# Questions at the Face of a Sulfur Carrier Protein

## The target and its site

What is the target? It is the molybdopterin synthase sulfur carrier subunit from a Chloroflexota bacterium, a small protein whose Gly-Gly tail carries sulfur for building the molybdenum cofactor. The sequence may be one domain of it.

Target sequence: MQITVRFFASLRQTTGISDCTLDVPDGTNLQQAVELLIARYPSLAAHQASWHFAVNQTYAEPDTLLKPGDIISIFPYMAGG

What is being improved? An 88-residue minibinder, changed round by round, with each swap tried on the current lead.

Starting binder: DMMELYKEAKKIMKEKGMDMKSKESMTVLWILIKILMELHDEDPSIPKDKKLARKKAHEKLEELKKEQGESSASVVKKAKKVFDKLFN

Predicted starting complex, target first:
């Protein structure tokens, strides 16, 4: 199945990408999709500790099951709060 | 600097008693970041003009509500209150 990933805030500068698509197995959850994203773009691993996720405009936990055409939005959690 | 705006928005959420561990509050935070980024992407001077930024933020929240329906009404209402304070 195909999903879309979008980077927000400083992550657009860090990755050099505003969005991309991934082909993932049916039944893939959010955490597994992020692992595949990192495998494709290894330089992202250094920054993932601050990442938070939304799926289709709602905040999502790592075990969220993905559907074909889902949009994963990645945003940094600002430390100090 | 946009990072300062993001941090101030989060601070306002806490001042208004939002539990930052909740799914709803994290959805509000995500919406605030997205809209602030969209305002800056449109024109970097917009976040510096408080009256204009507040008006455009409200417009973007109404568009989101139309797209997501009544399930988003609580999140949109909370985000509007944060933008009212942030751009007061």
């Amino acid at each position: 199945m195909q999903i879309t990933v979008r980077f927000f805030a400083s992550l657009r500068q860090t990755t050099g990408i505003s969005d991309c698509t991934l082909d993932v197995p049916d039944g893939t959850n959010l955490q597994q999709a992020v692992e595949l994203l990192i495998a494709r773009y290894p330089s992202l691993a250094a920054h993932q500790a601050s990442w938070h996720f939304a799926v289709n405009q709602t905040y999502a936990e790592p075990d969220t099951l993905l559907k074909p055409g889902d949009i994963i939005s990645i945003f940094p959690y600002m430390a100090g709060g | 600097d946009m990072m300062e705006l993001y941090k101030e928005a989060k601070k306002i959420m806490k001042e208004k008693g939002m539990d930052m561990k909740s799914k709803e509050s994290m959805t509000v935070l995500w919406i605030l970041i997205k809209i602030l980024m969209e305002l800056h992407d449109e024109d970097p001077s917009i976040p510096k003009d408080k009256k204009l930024a507040r008006k455009k933020a409200h417009e973007k929240l109404e568009e989101l509500k139309k797209e997501q329906g009544e399930s988003s009404a609580s999140v949109v209402k909370k985000a509007k209150k944060v933008f009212d304070k942030l751009f007061n």

Where do they meet? The target offers a strand surface with Phe8, His52, Ala54, Ser73 and Phe75, bordered by loops holding Ala9, Gln57, Tyr59, Tyr77, Met78 and Gly81. Arg12 adds positive charge at one edge. Most of the binder's contacts come from its helix 2, with helices 1 and 3 contributing at the sides.

How far can the answers be trusted? Structures and outcomes alike are a prediction model's plausible estimates; nothing here has been measured.

## Helix 2 across the strand surface

What does K34Q do to a binder lysine that lies against the target's Phe8? The modelled interface deteriorates, and the current lead stays. Gln34 still touches Phe8, but the binder's Tyr6 loses Ala9 and its Met26 loses Phe75. Losing the lysine's positive charge may matter, though the contacts don't prove it.

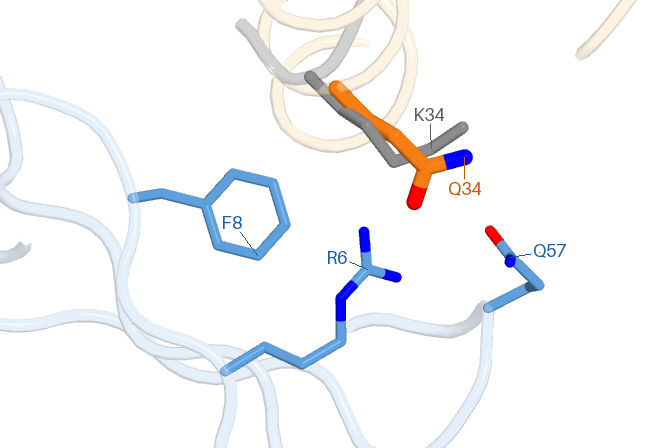
Close-up of K34Q, with the old side chain gray, the new one orange and target residues Arg6, Phe8 and Gln57 blue. Each close-up shows one of several predicted models, with close polar atoms joined by dashes; the discussion ignores those that don't recur across predictions.

Would an aromatic ring do better at the same place, with K34F set against Phe8? Predicted binding is sharply reduced, so Lys34 remains. The model finds no clear placement for the variant. A ring facing a ring sounds attractive, but Phe34 also gives up the lysine's charge, a possible cost.

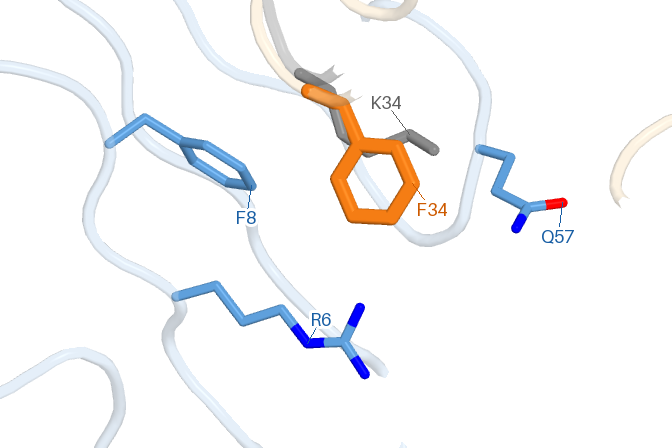
Close-up of K34F beside target residues Arg6, Phe8 and Gln57.

Can a residue at the rim matter? The swap is I31L, where the binder's Ile31 only grazes the target's Gln57. The new version outperforms the old in silico, and Leu31 joins the current lead. It grazes Gln57 just as lightly, so the contacts don't explain the gain.

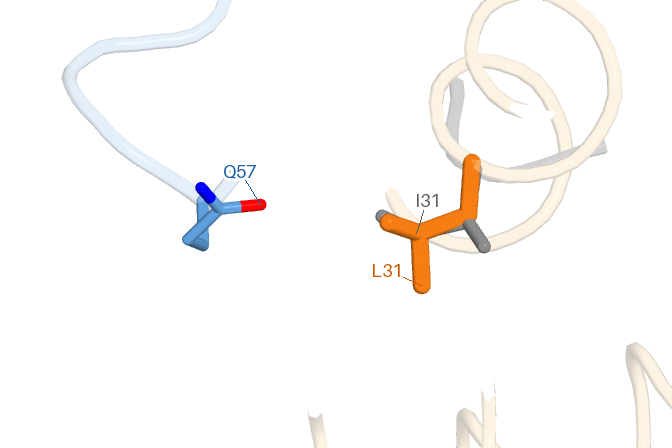
Close-up of I31L beside target residue Gln57.

How replaceable is the binder's Met26, which reaches His52, Tyr59, Phe75 and Tyr77 on the target? The test is M26L. It is far less likely to bind, by the model, and Met26 stays. No reliable arrangement emerges for the variant; leucine's shorter side chain may fill this broad, largely aromatic pocket less well.

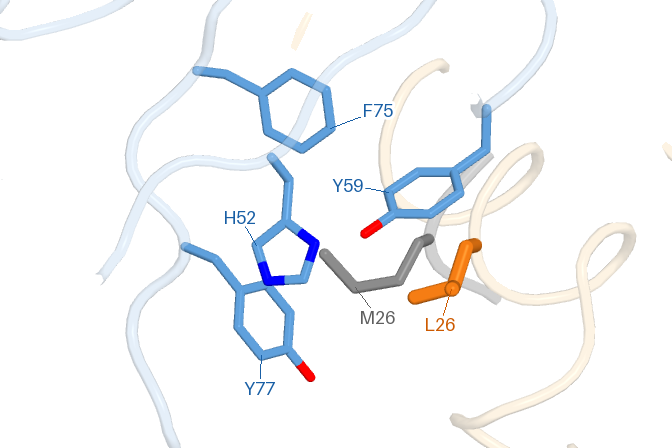
Close-up of M26L beside target residues His52, Tyr59, Phe75 and Tyr77.

What if two positions change together, K23R and I33L? In the binder, Lys23 lies on the target's Tyr59 and Ile33 on its Phe75. The pair is predicted to be damaging, and neither swap is kept. Arg23 still meets Tyr59, and Leu33 covers both Ala9 and Phe75. Elsewhere, Met2 gains Ala9, Lys7 gains Met78, and Tyr6 exchanges Ala9 for a hydrogen bond to the backbone of Pro76, while Met20 loses Tyr77. This round cannot say which swap is to blame.

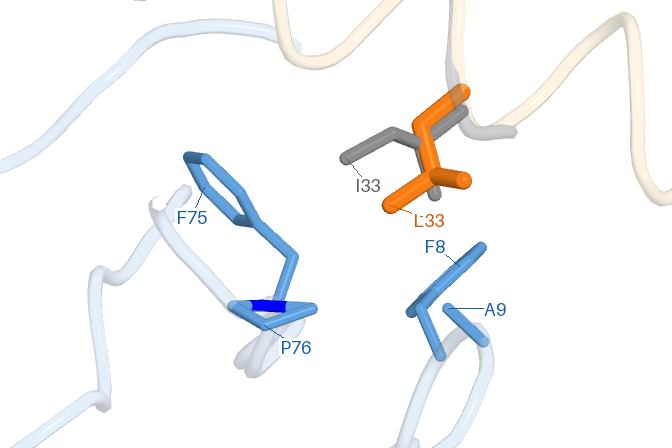
Close-up of I33L beside target residues Phe8, Ala9, Phe75 and Pro76.

## The Arg12 edge and the aromatic centre

Does the binder's Asp41, in a salt bridge with the target's Arg12, need its charge? D41W offers a large ring instead. The variant underperforms in silico, and Asp41 stays. Trp41 does rest on Arg12, but it cannot replace the attraction between opposite charges, which probably counts for more here.

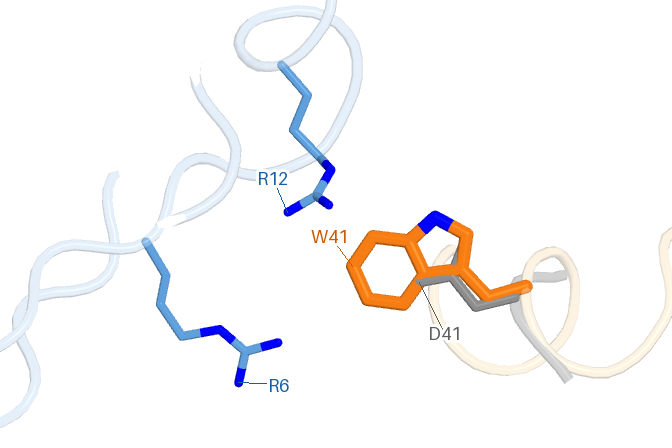
Close-up of D41W beside target residues Arg6 and Arg12.

And a small, greasy side chain in place of that salt bridge, with D41V? Predicted binding is greatly reduced, and the swap is dropped. Val41 has no lasting contact with the target. Met3, Tyr6 and Ile33 of the binder all gain Met78, while Met20 loses Tyr77. The new contacts apparently don't make up for the lost charge pair.

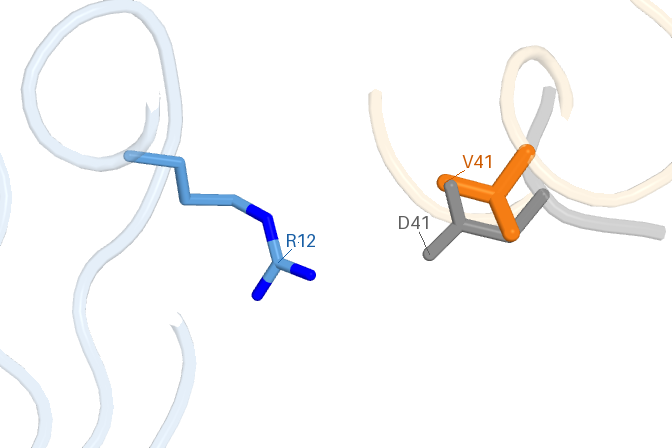
Close-up of D41V beside target residue Arg12.

What about the centre of helix 2? Here W30F arrives together with K11E. The binder's Trp30 covers Ala54, Gln57, Ser73 and Phe75 on the target, while Lys11 has no steady contact. The double change is predicted to be advantageous, and both swaps enter the current lead. Phe30 keeps all of Trp30's contacts and adds Phe8; Glu11 just brushes Gly81. Tyr6 and Ile33 gain Met78, and Lys10 gains a hydrogen bond to that residue's backbone. A smaller ring may fit the centre better, but the two swaps are not separated.

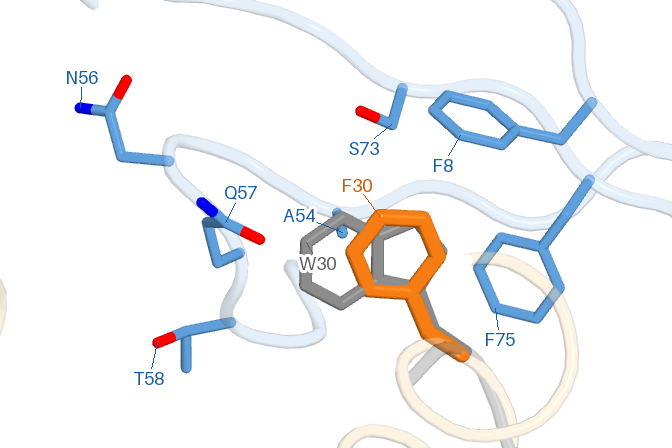
Close-up of W30F beside target residues Phe8, Ala54, Asn56, Gln57, Thr58, Ser73 and Phe75.

Does position 30 need a ring at all? F30M keeps it nonpolar but removes the aromatic group that touches Phe8, Ala54, Gln57, Ser73 and Phe75. The modelled interface deteriorates badly, and Phe30 stays. The variant's placement is no longer clear. A flat aromatic side chain seems to suit this surface better than a flexible one.

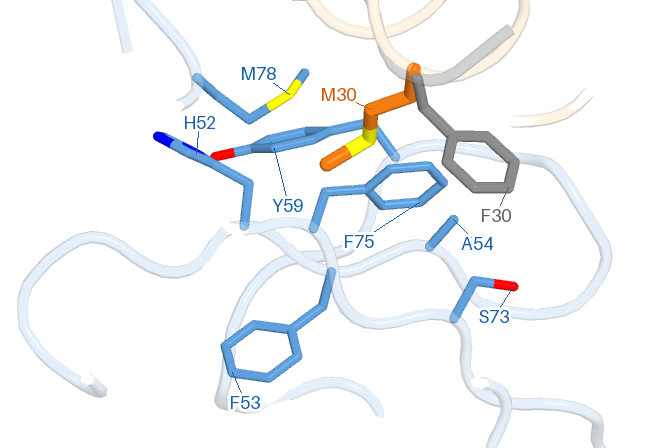
Close-up of F30M beside target residues His52, Phe53, Ala54, Tyr59, Ser73, Phe75 and Met78.

## Helix 3, then the length of helix 2

Can helix 3 contribute more? Its Gln68 only skims Asn56 and Gln57 of the target, and the swap is Q68M. By the model, the result is more likely to bind, and Met68 is carried forward. It now lies firmly on Gln57, although Tyr6 and Ile33 lose Met78. A nonpolar side chain may be easier to bury at this edge than a polar one.

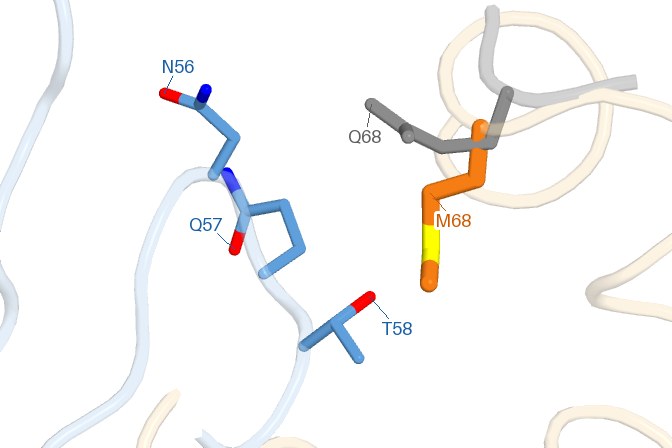
Close-up of Q68M beside target residues Asn56, Gln57 and Thr58.

Does M26L fare differently on the updated lead, where Met26 still touches His52, Tyr59, Phe75 and Tyr77? Predicted binding is again reduced, though less severely than before, and methionine remains. Leu26 keeps Tyr59 and Tyr77 but misses His52 and Phe75. Lys7 gains Met78 and Met20 loses Tyr77. The shorter reach of leucine is a plausible reason.

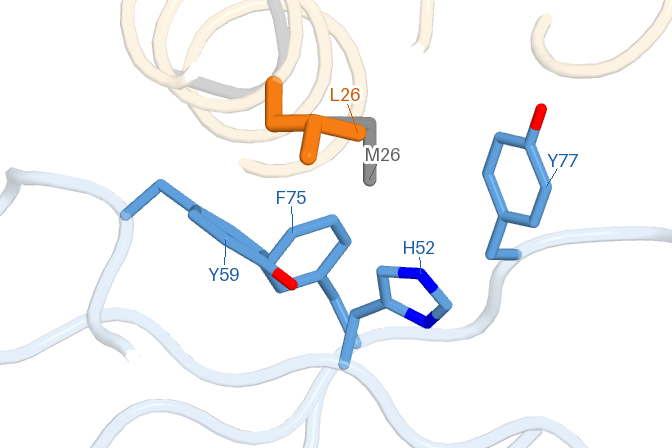
Close-up of M26L on the updated lead, beside target residues His52, Tyr59, Phe75 and Tyr77.

Could a ring with a hydroxyl group work where Lys34 now touches both Phe8 and Gln57? That is K34Y. It is predicted to be strongly damaging, so the lysine stays. Tyr34 holds on to Phe8 but loses Gln57. As with the earlier swaps here, the missing positive charge may contribute.

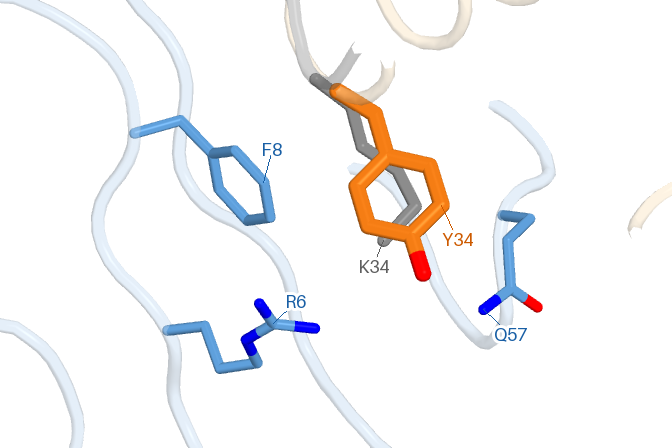
Close-up of K34Y beside target residues Arg6, Phe8 and Gln57.

What if Lys23, resting on the target's Tyr59, becomes nonpolar through K23L? The variant falls far behind the current lead in silico and is set aside. Its placement is too uncertain to read contacts from. Leucine removes the charge, which may be useful beside Tyr59 and near Glu61.

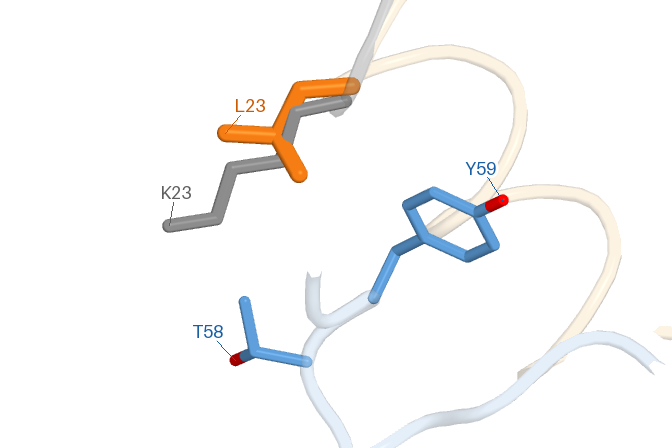
Close-up of K23L, the variant laid onto the earlier design's pose, beside target residues Thr58 and Tyr59.

Does the binder's Met37, set against Phe8 and Arg12, need its bulk? M37T shortens it. The modelled interface deteriorates, and Met37 stays. Thr37 touches the same two residues, and Tyr6 and Ile33 gain Met78, but Met20 loses Tyr77 and Lys34 comes close to the like-charged Arg6. Threonine's smaller nonpolar surface may be part of the cost.

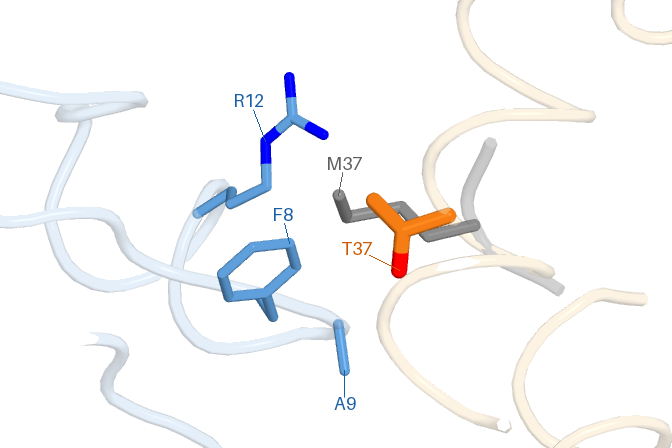
Close-up of M37T beside target residues Phe8, Ala9 and Arg12.

If charge matters at position 23, is arginine enough? K23R now stands alone, replacing the lysine on Tyr59. It is less likely to bind, by the model, and is not kept. Arg23 only grazes Tyr59 and Glu61, while Met20 loses Tyr77 and Leu29 loses Phe75. Positive charge alone is evidently not sufficient; the larger arginine may sit less comfortably.

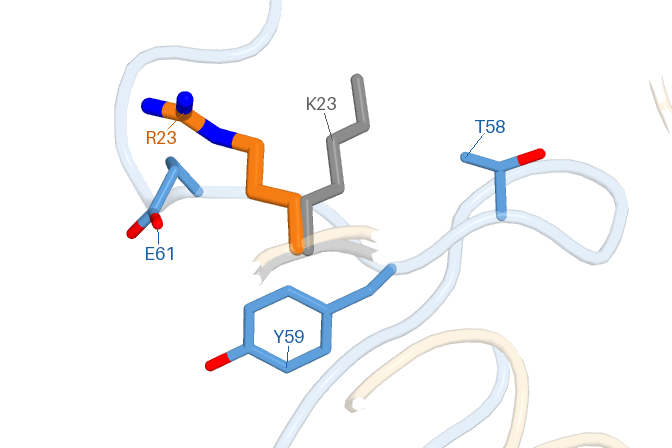
Close-up of K23R beside target residues Thr58, Tyr59 and Glu61.

What happens when M37F and D41N come together? Met37 touches Phe8 and Arg12, and Asp41 holds its salt bridge with Arg12. Predicted binding drops steeply, and both swaps are rejected. Phe37 keeps those contacts and adds Ala9, but Asn41 has no steady partner; Met20 loses Tyr77 and Leu29 loses Phe75. Losing Asp41's charge is a likely factor, but the shares cannot be divided.

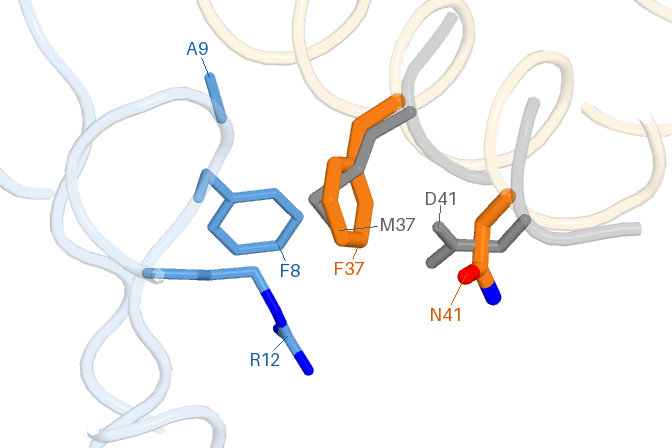
Close-up of M37F and D41N beside target residues Phe8, Ala9 and Arg12.

## Helix 1 and the Tyr59 side

How much does helix 1's Lys10 contribute? It lies on Tyr77 and hydrogen-bonds to the backbone of Gly81, and the swap is K10Q. Predicted binding is essentially unchanged; the swap is tolerated but not adopted. Gln10 keeps Tyr77 and loses the hydrogen bond, which suggests that this bond adds little here.

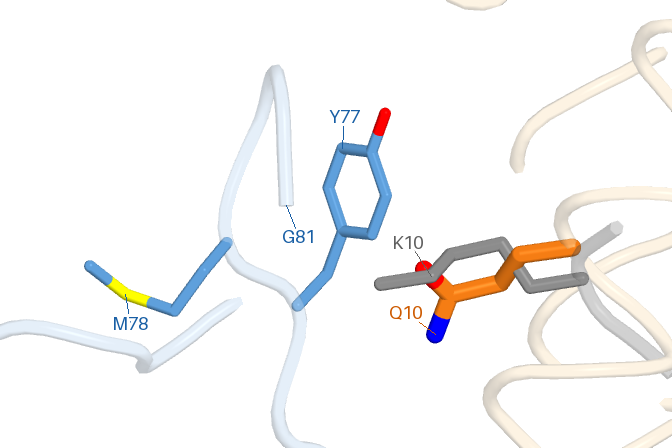
Close-up of K10Q beside target residues Tyr77, Met78 and Gly81.

Can arginine at 34 rescue leucine at 26? M26L and K34R are made together, where Met26 touches His52, Tyr59, Phe75 and Tyr77, and Lys34 touches Phe8 and Gln57. The pair is predicted to be severely damaging, and the lead is unchanged. Leu26 again keeps only Tyr59 and Tyr77. Arg34 stays on Phe8 and hydrogen-bonds to Gln57, yet Met20 loses Tyr77. M26L is already unfavorable alone, and keeping the charge at 34 does not offset it.

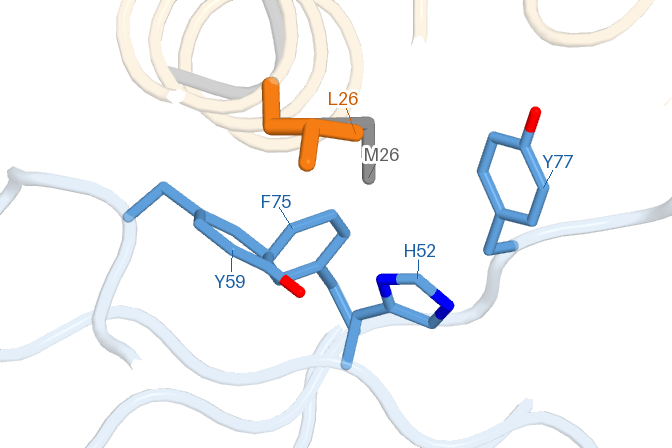
Close-up of M26L beside target residues His52, Tyr59, Phe75 and Tyr77.

And if the charge at position 23 is reversed, with K23D replacing the lysine on Tyr59? The variant is much less likely to bind, by the model, and Lys23 stays. No dependable placement appears. A negative side chain near Glu61 may be repelled.

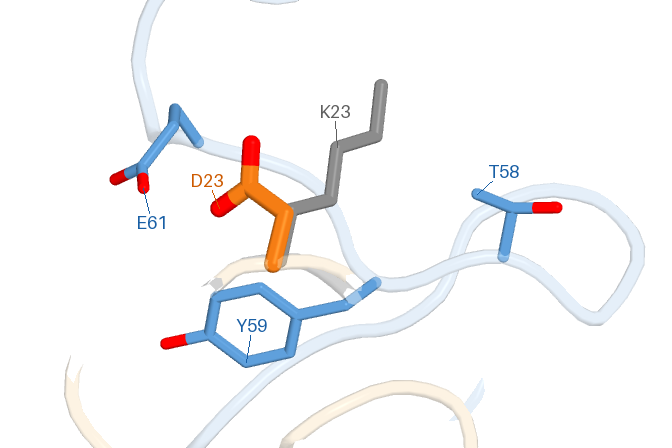
Close-up of K23D, the variant laid onto the earlier design's pose, beside target residues Thr58, Tyr59 and Glu61.

## What this target wants from a binder

Which design leads overall? The one carrying K11E, W30F, I31L and Q68M, whose predicted binding is far better than the starting design's.

Final binder: DMMELYKEAKEIMKEKGMDMKSKESMTVLFLLIKILMELHDEDPSIPKDKKLARKKAHEKLEELKKEMGESSASVVKKAKKVFDKLFN

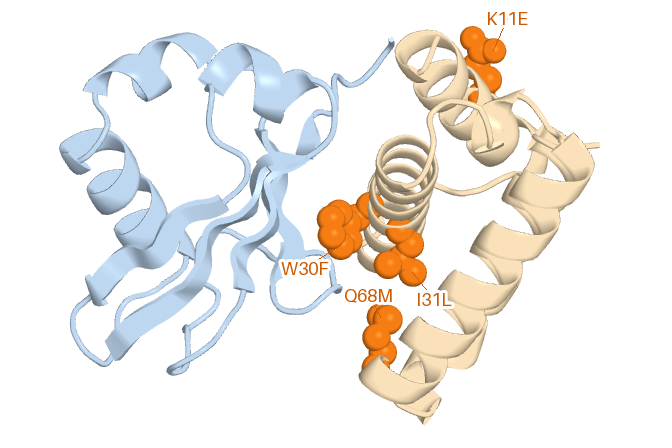
The whole final complex, with the target pale blue, the binder pale orange and the side chains that differ from the start shown as orange spheres.

Which positions carry the interface? The predictions favor a helix 2 that keeps Met26 over the His52, Tyr59, Phe75 and Tyr77 pocket, and an aromatic residue at 30 over Phe8, Ala54 and Phe75. Phenylalanine is in the lead there, though its advantage over tryptophan was never tested apart from K11E.

Where does charge belong? An acid at 41 suits Arg12; every replacement there does worse, though asparagine came with a second swap. Lysine is favored at 23, where arginine, leucine and aspartate all fall short, and at 34, where glutamine and both aromatic rings do. Arginine at 34 was tried only alongside M26L, so its own effect is open.

What about the edges? Methionine at 68 is favored over glutamine beside Gln57. Methionine at 37 is favored over threonine, while phenylalanine there remains unresolved. Position 10 accepts lysine or glutamine. Leucine at 31 helps for reasons the contacts don't show.

What is best avoided? By these predictions, shortening Met26, removing the ring at 30, giving up the charge at 41, and assuming that a ring at 34 will help because Phe8 is close by.